# Mutating an antibody against a phage DnaA domain

The target was the DnaA C-terminal region of a chromosomal replication initiator from an uncultured Caudovirales phage: MKSIFYKFYYTFKMRLPLEYYIMSNYEKNDSYSINVAKSVISQFDLKNRTRSQEVLMKRQYVMWFLRENTNLPLQKIGDLFGGFNHATIIWAINATNNSLKVKDKVFSYHTEEVKKMINQFINK

The starting binder was an antibody Fv: VH: EVQLVESGGGLVQPGGSLRLSCATSGFTIGTHFMSWVRQAPGKGLVWIGEVNRFSSAVNYTPSLKDQFTISRDNAKNTLYLQMNSLRAEDTAVYYCTRRPLPFLLDDDDDESYWGQGTLVTVSS VL: DIQMTQSPSSLSASVGDRVTITCRASQDILNYLNWYQQKPGKAPKLLIYYASTLQSGVPSRFSGSGSGTDFTFTISSLQPEDIATYYCQQRFGPVRTFGQGTKLEIK

The two are predicted to dock like this:
């Protein structure tokens, strides 16, 4: 049994950490999606500045998810990952859009677990 | 099959109020961004506002914010537009629409669905 | 609010012609631009999202290009059923602003 699915199951049923509720006014409108992203960031250690393709692609997918599902400024998206700059967020969003458009197999392979975790929050 | 059906339009005098309904079927309304858009006769499309997925929070066109209220009843799969202090310039066809979520959800994620609209006429 | 300036406001072209419509944003919106088609008496229909991605089922004669502030919508070979008003819409800001529309007629 993958520990990710076990943690996902209990994270879905658990109350989100209190620090996620201290947000700016415009972040308040998107609090559920932001909290989903924070749970995924924690579960997969996505603040880790490794050169691992797995971590990079998972991080890019969650940055893209935040852009698609919130009205956060790009700077605020970067802050959720430990302070990535504006240009890095733009690159991540574009790389993800391109990979999704062409159904890139490497990207799909590395992001499948993150997508499944997000969809379980969305579809339940 | 996804369907959106607006109702509640009609003739109303200046200064009056009206509540529009958008009955939806074929999807869970709470898992999608839902919007109201209007079109005055012979004029272009004007975005009114959008209710976020998973919350009751709404973003509005600022000039319409004090006059219109968007709400959603997830148990009834229904979106509402409360319109107050109506004026002649509010005469329009009012559409409800579901924002596409491409590459995130299964099935027709890239589809944009619109109702057929309901006419509101504000005239003495 | 992000202003969307669409041009021309109307145009007339012959079947088979290449038709080009432009849309300019008042600020950088990346590729967060949609193109809609609205036939008389009908609700709008999404043709293109992310500036250049065709919606499922949309004929390949429709295309979009651009990023940042300048965007172009193209019909490569105009067909009689393409009579409509076309709108761009930005989705970058929290207020989803439409362009004013382009009415397309066939000579």
């Amino acid at each position: 049994m993958k520990s990710i699915f076990y943690k996902f199951y209990y994270t879905f049923k658990m109350r989100l950490p209190l620090e996620y509720y201290i947000m700016s006014n415009y972040e308040k409108n998107d609090s559920y999606s932001i909290n989903v992203a924070k749970s995924v960031i924690s579960q997969f250690d996505l603040k880790n500045r490794t050169r691992s393709q797995e971590v990079l692609m998972k991080r890019q997918y969650v940055m893209w998810f935040l852009r698609e599902n919130t009205n956060l400024p790009l700077q605020k998206i970067g802050d959720l990952f430990g302070g990535f700059n504006h240009a890095t967020i733009i690159w991540a969003i574009n790389a993800t859009n391109n990979s999704l458009k062409v159904k890139d197999k490497v990207f799909s392979y590395h992001t499948e677990e993150v997508k499944k975790m997000i969809n379980q929050f969305i579809n339940k | 099959e996804v369907q959106l059906v607006e109702s509640g339009g009609g003739l109303v005098q200046p200064g009056g109020s009206l509540r529009l309904s958008c009955a939806t079927s074929g999807f869970t309304i709470g898992t999608h961004f839902m919007s109201w858009v209007r079109q005055a006769p012979g004029k272009g499309l004007v975005w009114i506002g959008e209710v976020n997925r998973f919350s009751s929070a709404v973003n509005y066109t600022p000039s319409l914010k004090d006059q219109f209220t968007i709400s959603r009843d997830n148990a009834k799969n229904t979106l509402y537009l409360q319109m107050n202090s109506l004026r002649a310039e509010d005469t329009a066809v009012y559409y409800c629409t579901r924002r596409p979520l491409p590459f995130l959800l299964d099935d027709d994620d890239d589809e944009s669905y619109w109702g057929q609209g309901t006419l509101v006429t504000v005239s003495s | 609010d992000i202003q969307m300036t669409q041009s021309p406001s109307s145009l007339s072209a012959s079947v088979g012609d290449r038709v080009t419509i432009t849309c300019r944003a008042s600020q950088d919106i990346l590729n967060y631009l949609n193109w809609y088609q609205q036939k008389p008496g009908k609700a709008p229909k999404l043709l293109i999202y992310y500036a250049s991605t065709l919606q499922s089922g949309v004929p390949s004669r429709f295309s979009g290009s651009g990023s940042g502030t300048d965007f172009t919508f193209t019909i490569s070979s105009l067909q009689p059923e393409d009579i409509a008003t076309y709108y761009c819409q930005q989705r970058f800001g929290p207020v989803r602003t439409f362009g004013q529309g382009t009415k397309l007629e066939i000579k």

The site was mostly helical. Both antibody chains met the target's polar stretch from R67 to N71, while VH also reached D30 and the hydrophobic side chains of W64, L100 and I122.

Binder residues carry a VH or VL label and are numbered sequentially along each chain; unlabelled residues belong to the target. All structures and binding outcomes here were computed, and none was measured.

## VH N52→R + VH F103→D

In the starting design, VH N52 hydrogen-bonded to D30, and VH F103 lay against W64, L100 and K101. The candidate was predicted to bind more tightly and became the running best.

The arginine formed a salt bridge with D30. The aspartate stayed against W64 and L100 while its backbone hydrogen-bonded to Y61 and K115. Either mutation could have supplied the gain.

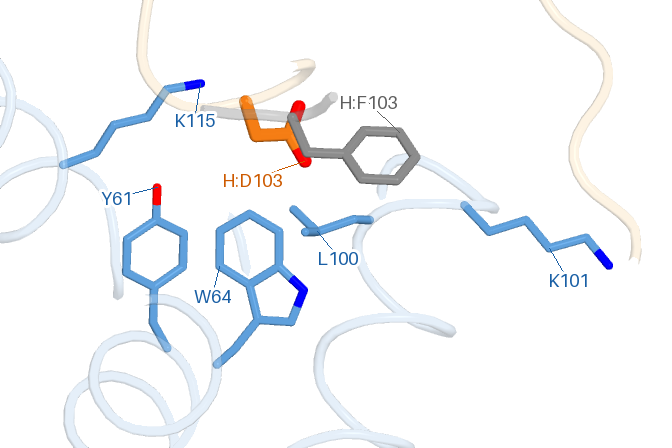
VH F103→D, with the old side chain in gray, the new in orange, and target residues Y61, W64, L100, K101 and K115 in blue. Throughout, dashed lines are the polar contacts of just the one model drawn; the text counts only contacts that most of the models share.

## VH S55→G + VL G93→S

VH S55 hydrogen-bonded to the backbone of N29, and VL G93 only grazed R67. This pair was predicted to bind far more weakly than the running best.

No reliable complex emerged to explain why. Removing the serine's hydrogen bond may have mattered, and adding or removing glycine can also alter a loop's shape.

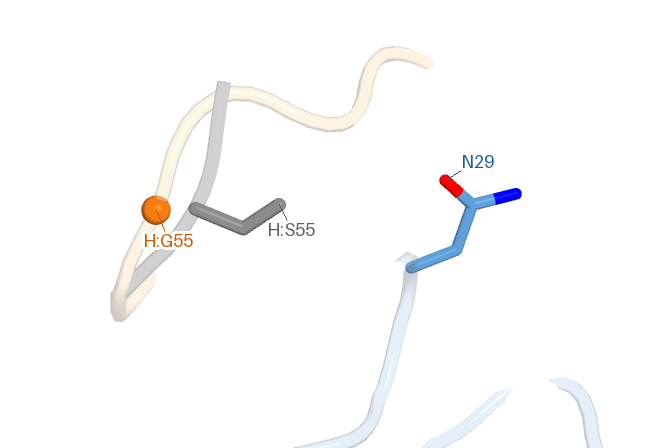
VH S55→G beside target N29.

## VH R52→L + VH L104→K

VH R52 held the salt bridge to D30, while VH L104 rested on W64 and F65 and made a backbone hydrogen bond to N119. Predicted binding was much weaker, and both mutations were dropped.

The candidate could not be placed on the target with confidence. Losing a charge pair and putting lysine among aromatic rings were both plausible costs.

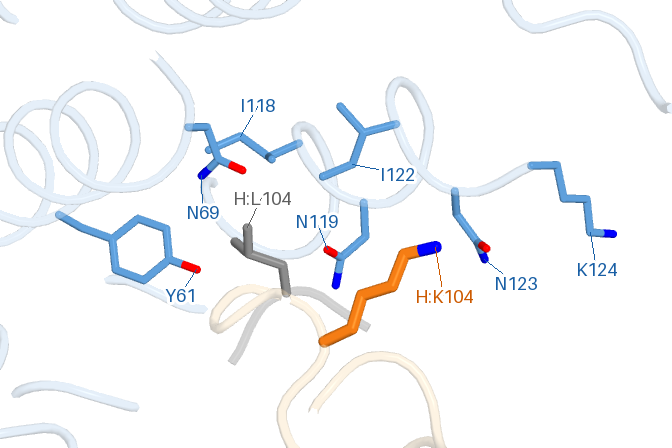
VH L104→K with target residues including Y61, N119 and I122.

## VH F33→W

VH F33, in CDR-H1, leaned on N69. With tryptophan there, the Fv was predicted to bind more weakly, so phenylalanine stayed.

The larger ring still met N69, and VH D103 even gained a salt bridge to K115. The contacts did not explain the loss.

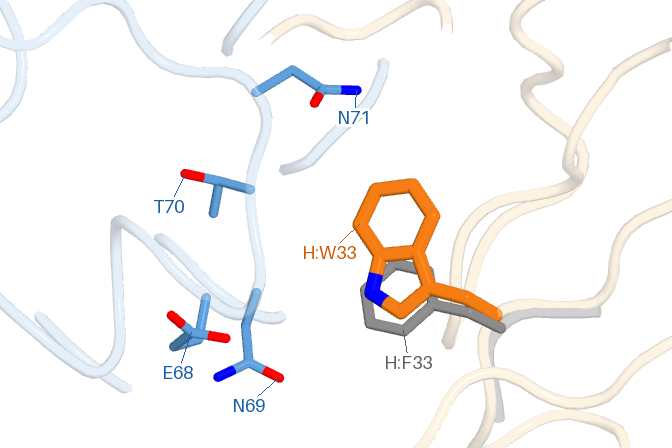
VH F33→W near target E68, N69, T70 and N71.

## VL N31→S

VL N31, in CDR-L1, hydrogen-bonded to N97. The serine candidate was predicted to bind far more tightly and took over as the running best.

Serine itself made no lasting contact. However, VL Y50 left E68 to hydrogen-bond with N94 and N97, and VH D103 gained a salt bridge to K115. The shorter side chain probably gave the tyrosine room to settle differently.

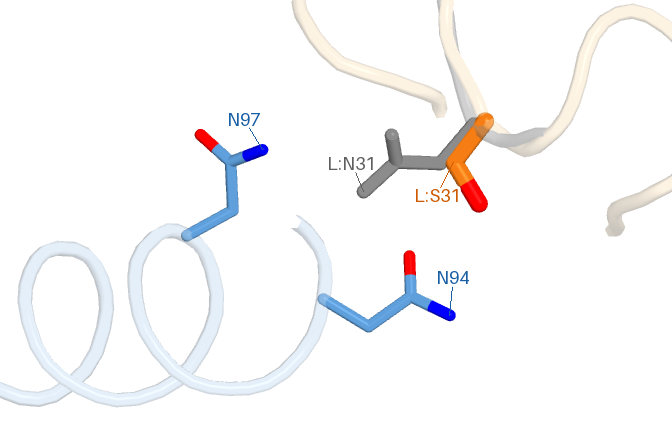
VL N31→S beside target N94 and N97.

## VL S52→D + VL F92→Y

VL S52 hydrogen-bonded to K101, and VL F92 lay against R67, also bonding to it through the backbone. Predicted binding was about the same, and neither mutation was kept.

The aspartate formed a salt bridge with K101, and the tyrosine preserved both interactions with R67. A new charge pair may gain little once the cost of shedding water is paid.

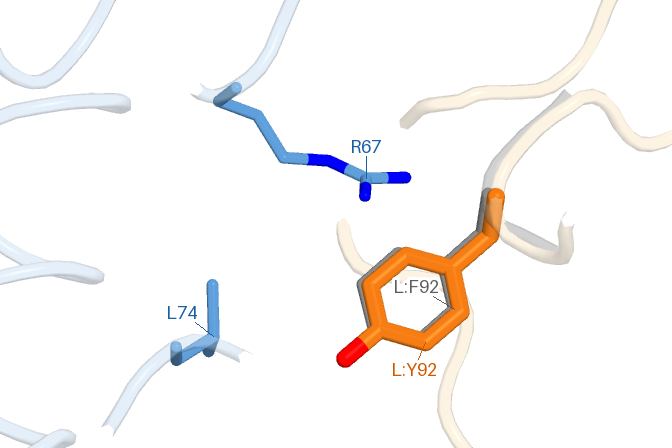
VL F92→Y with target R67 and L74.

## VL Y32→I + VL G93→R

VL Y32 touched R67 and I93 and hydrogen-bonded to E68, whereas VL G93 hardly reached R67. The candidate was predicted to bind more weakly and was set aside.

Isoleucine kept only the R67 contact, arginine found no stable partner, and VL Y50 returned to E68, giving up its bonds to N94 and N97. Losing the tyrosine was a likely cost, though the glycine replacement may have contributed.

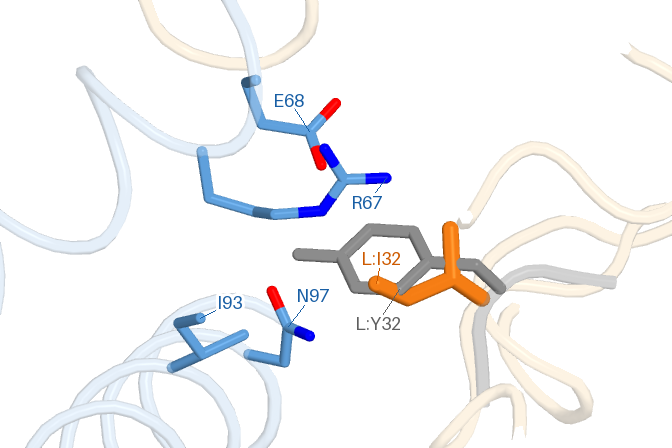
VL Y32→I among target R67, E68, I93 and N97.

## VH L104→Y

In the running best, VH L104 of CDR-H3 sat on F65, its backbone bonded to N119. Tyrosine weakened predicted binding, so leucine remained.

The new residue lay against L100 and K115 instead. That shift suggested that the larger, more polar side chain did not fit where leucine had been.

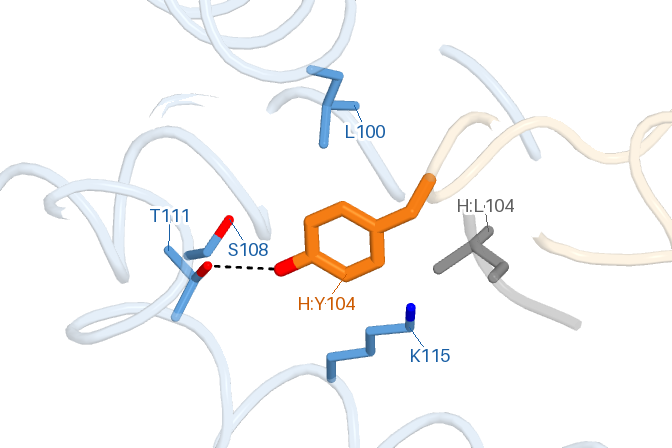
VH L104→Y, with the old binder laid onto the new pose, near target L100, S108, T111 and K115.

## VH F54→V + VH D103→N

VH F54 contacted Y32 and I122. VH D103 touched L100, hydrogen-bonded to Y61 and held K115 through both its backbone and its charge. Together, the mutations gave a candidate predicted to bind far more weakly, and it was discarded.

Valine still reached both partners, but asparagine retained only L100. The lost bonds to Y61 and K115 seemed the likelier cause, although neither mutation was tested alone.

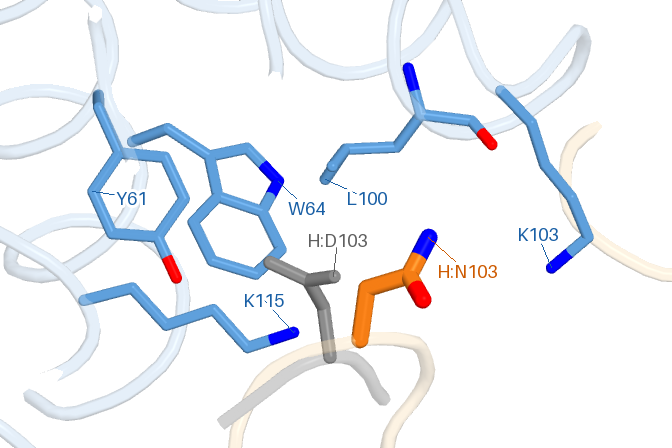
VH D103→N with target residues including Y61, L100 and K115.

## VL F92→Y

This time VL F92, the CDR-L3 neighbour of R67, was changed alone. The candidate was predicted to bind about as tightly as the running best, which stayed in place.

Tyrosine kept the packing and the backbone hydrogen bond to R67. Its extra hydroxyl apparently offered little.

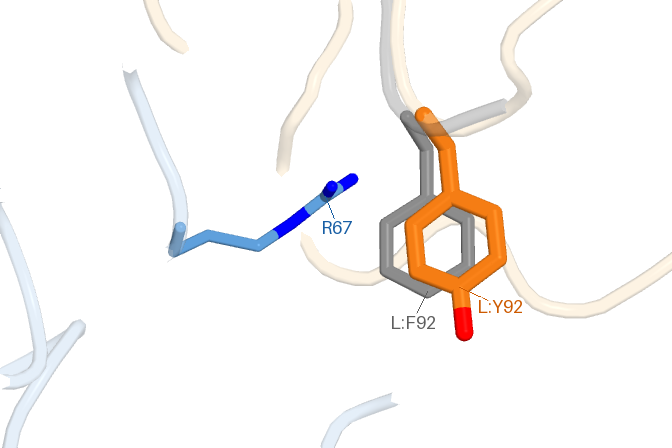
VL F92→Y beside target R67.

## VH P102→I

VH P102, in CDR-H3, just brushed W64. Isoleucine was predicted to make the Fv bind more weakly and was not retained.

It pressed more fully on W64, but VH L105 lost contact with N123 and VL F92 no longer lay against R67. Proline's restraint on the loop may have been worth more than the added packing.

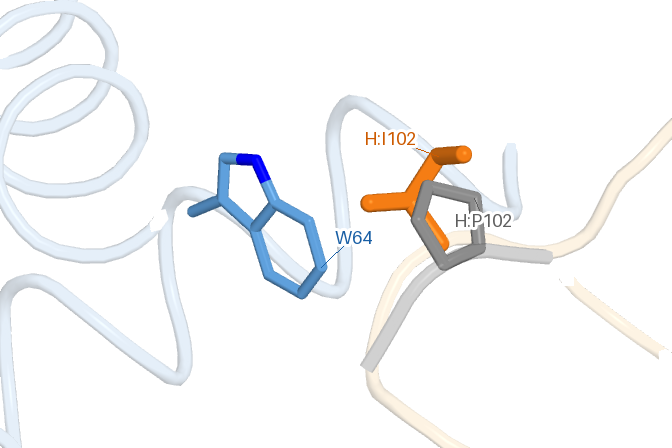
VH P102→I next to target W64.

## VH R52→K + VH F54→A + VL F92→Y

VH R52 paired with D30, VH F54 spanned Y32 and I122, and VL F92 rested on R67. The triple mutant was predicted to bind more weakly, leaving the running best unchanged.

Lysine preserved the salt bridge and added a hydrogen bond to N71, tyrosine kept hold of R67, and alanine lost I122. Since the VL mutation had been neutral alone, the cost probably lay in VH, perhaps in the missing ring.

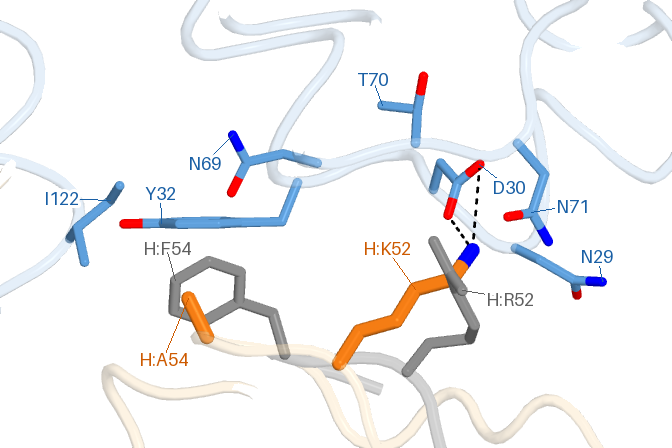
VH R52→K + VH F54→A with target residues including D30, Y32, N71 and I122.

## VH R52→L

Here the only change was to VH R52, the CDR-H2 partner of D30. Predicted binding became far weaker, and arginine was kept.

Leucine touched N71 but could not form the salt bridge, and several contacts elsewhere disappeared. This was the clearest sign that D30 favored a positive charge opposite it.

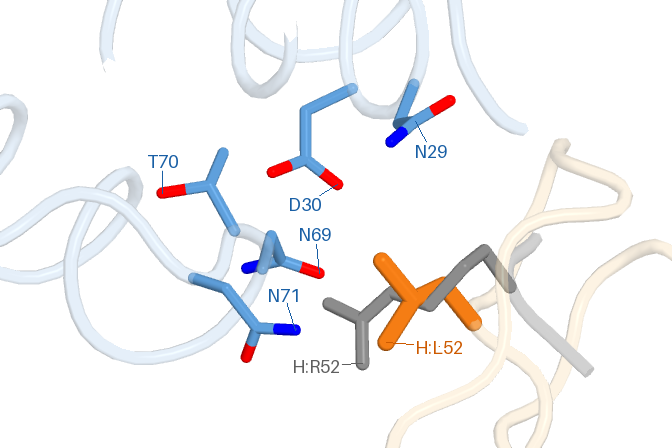
VH R52→L near target N29, D30, N69, T70 and N71.

## VH N59→E + VH L105→D + VL S52→N

VH N59 hydrogen-bonded to N71, VH L105 lay on I122 and N123, and VL S52 hydrogen-bonded to K101. This candidate was predicted to bind more tightly and became the running best.

VL N52 kept the K101 bond, and VL P94 gained contact with Y26. VH E59 only skimmed Y26 and N71, as VH D105 did K115, N119 and N123. Attraction between that aspartate and K115 may have helped, but the contacts gave no clear explanation.

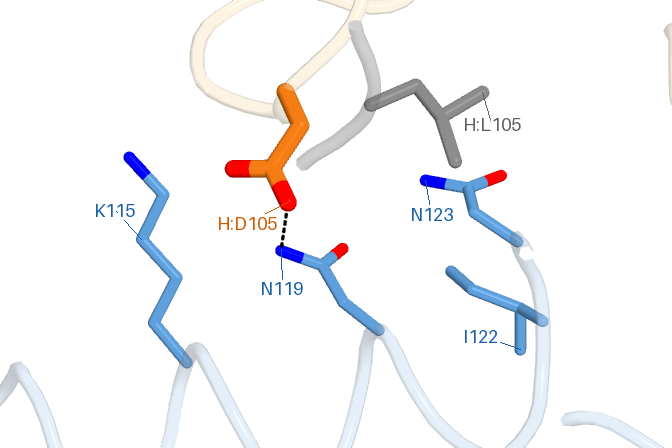
VH L105→D near target K115, N119, I122 and N123.

## The final design

The best design overall carried VH N52→R + VH N59→E + VH F103→D + VH L105→D + VL N31→S + VL S52→N. It had a confidently modelled interface and was predicted to bind far more tightly than the start.

Its sequences were: VH: EVQLVESGGGLVQPGGSLRLSCATSGFTIGTHFMSWVRQAPGKGLVWIGEVRRFSSAVEYTPSLKDQFTISRDNAKNTLYLQMNSLRAEDTAVYYCTRRPLPDLDDDDDDESYWGQGTLVTVSS VL: DIQMTQSPSSLSASVGDRVTITCRASQDILSYLNWYQQKPGKAPKLLIYYANTLQSGVPSRFSGSGSGTDFTFTISSLQPEDIATYYCQQRFGPVRTFGQGTKLEIK

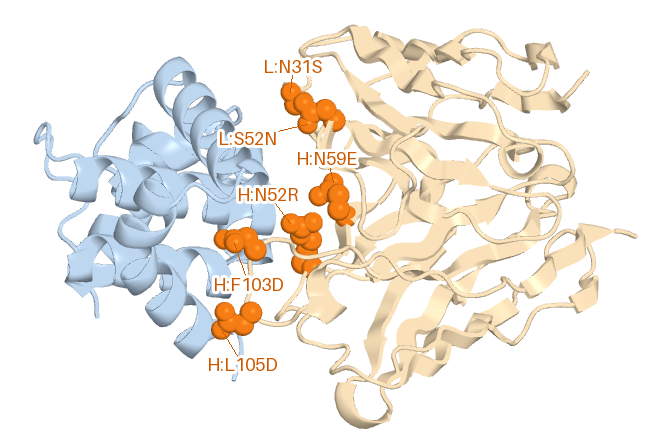
The final complex, with the target in pale blue, the binder in pale orange and the mutated side chains as orange spheres.

## What this target wanted

The predictions favored matched charges: arginine at VH 52 facing D30, and aspartate at VH 103 facing K115 and Y61. On the polar stretch, the best design retained VL Y32 and VL R91 against R67 and E68, with VH F33 and VH R53 on N69. Phenylalanine and tyrosine served about equally at VL 92.

They also favored hydrophobic side chains near I122, namely phenylalanine at VH 54 and leucine at VH 104. A small serine at VL 31 was strongly preferred to asparagine, probably because it let VL Y50 reach N94 and N97.

Single mutations argued against leucine at VH 52, extra bulk at VH 33 or VH 104, and isoleucine in place of VH P102. Replacing VH F54, VH S55, VH D103, VL Y32 or VL G93 also looked risky, although those warnings came only from combined mutations.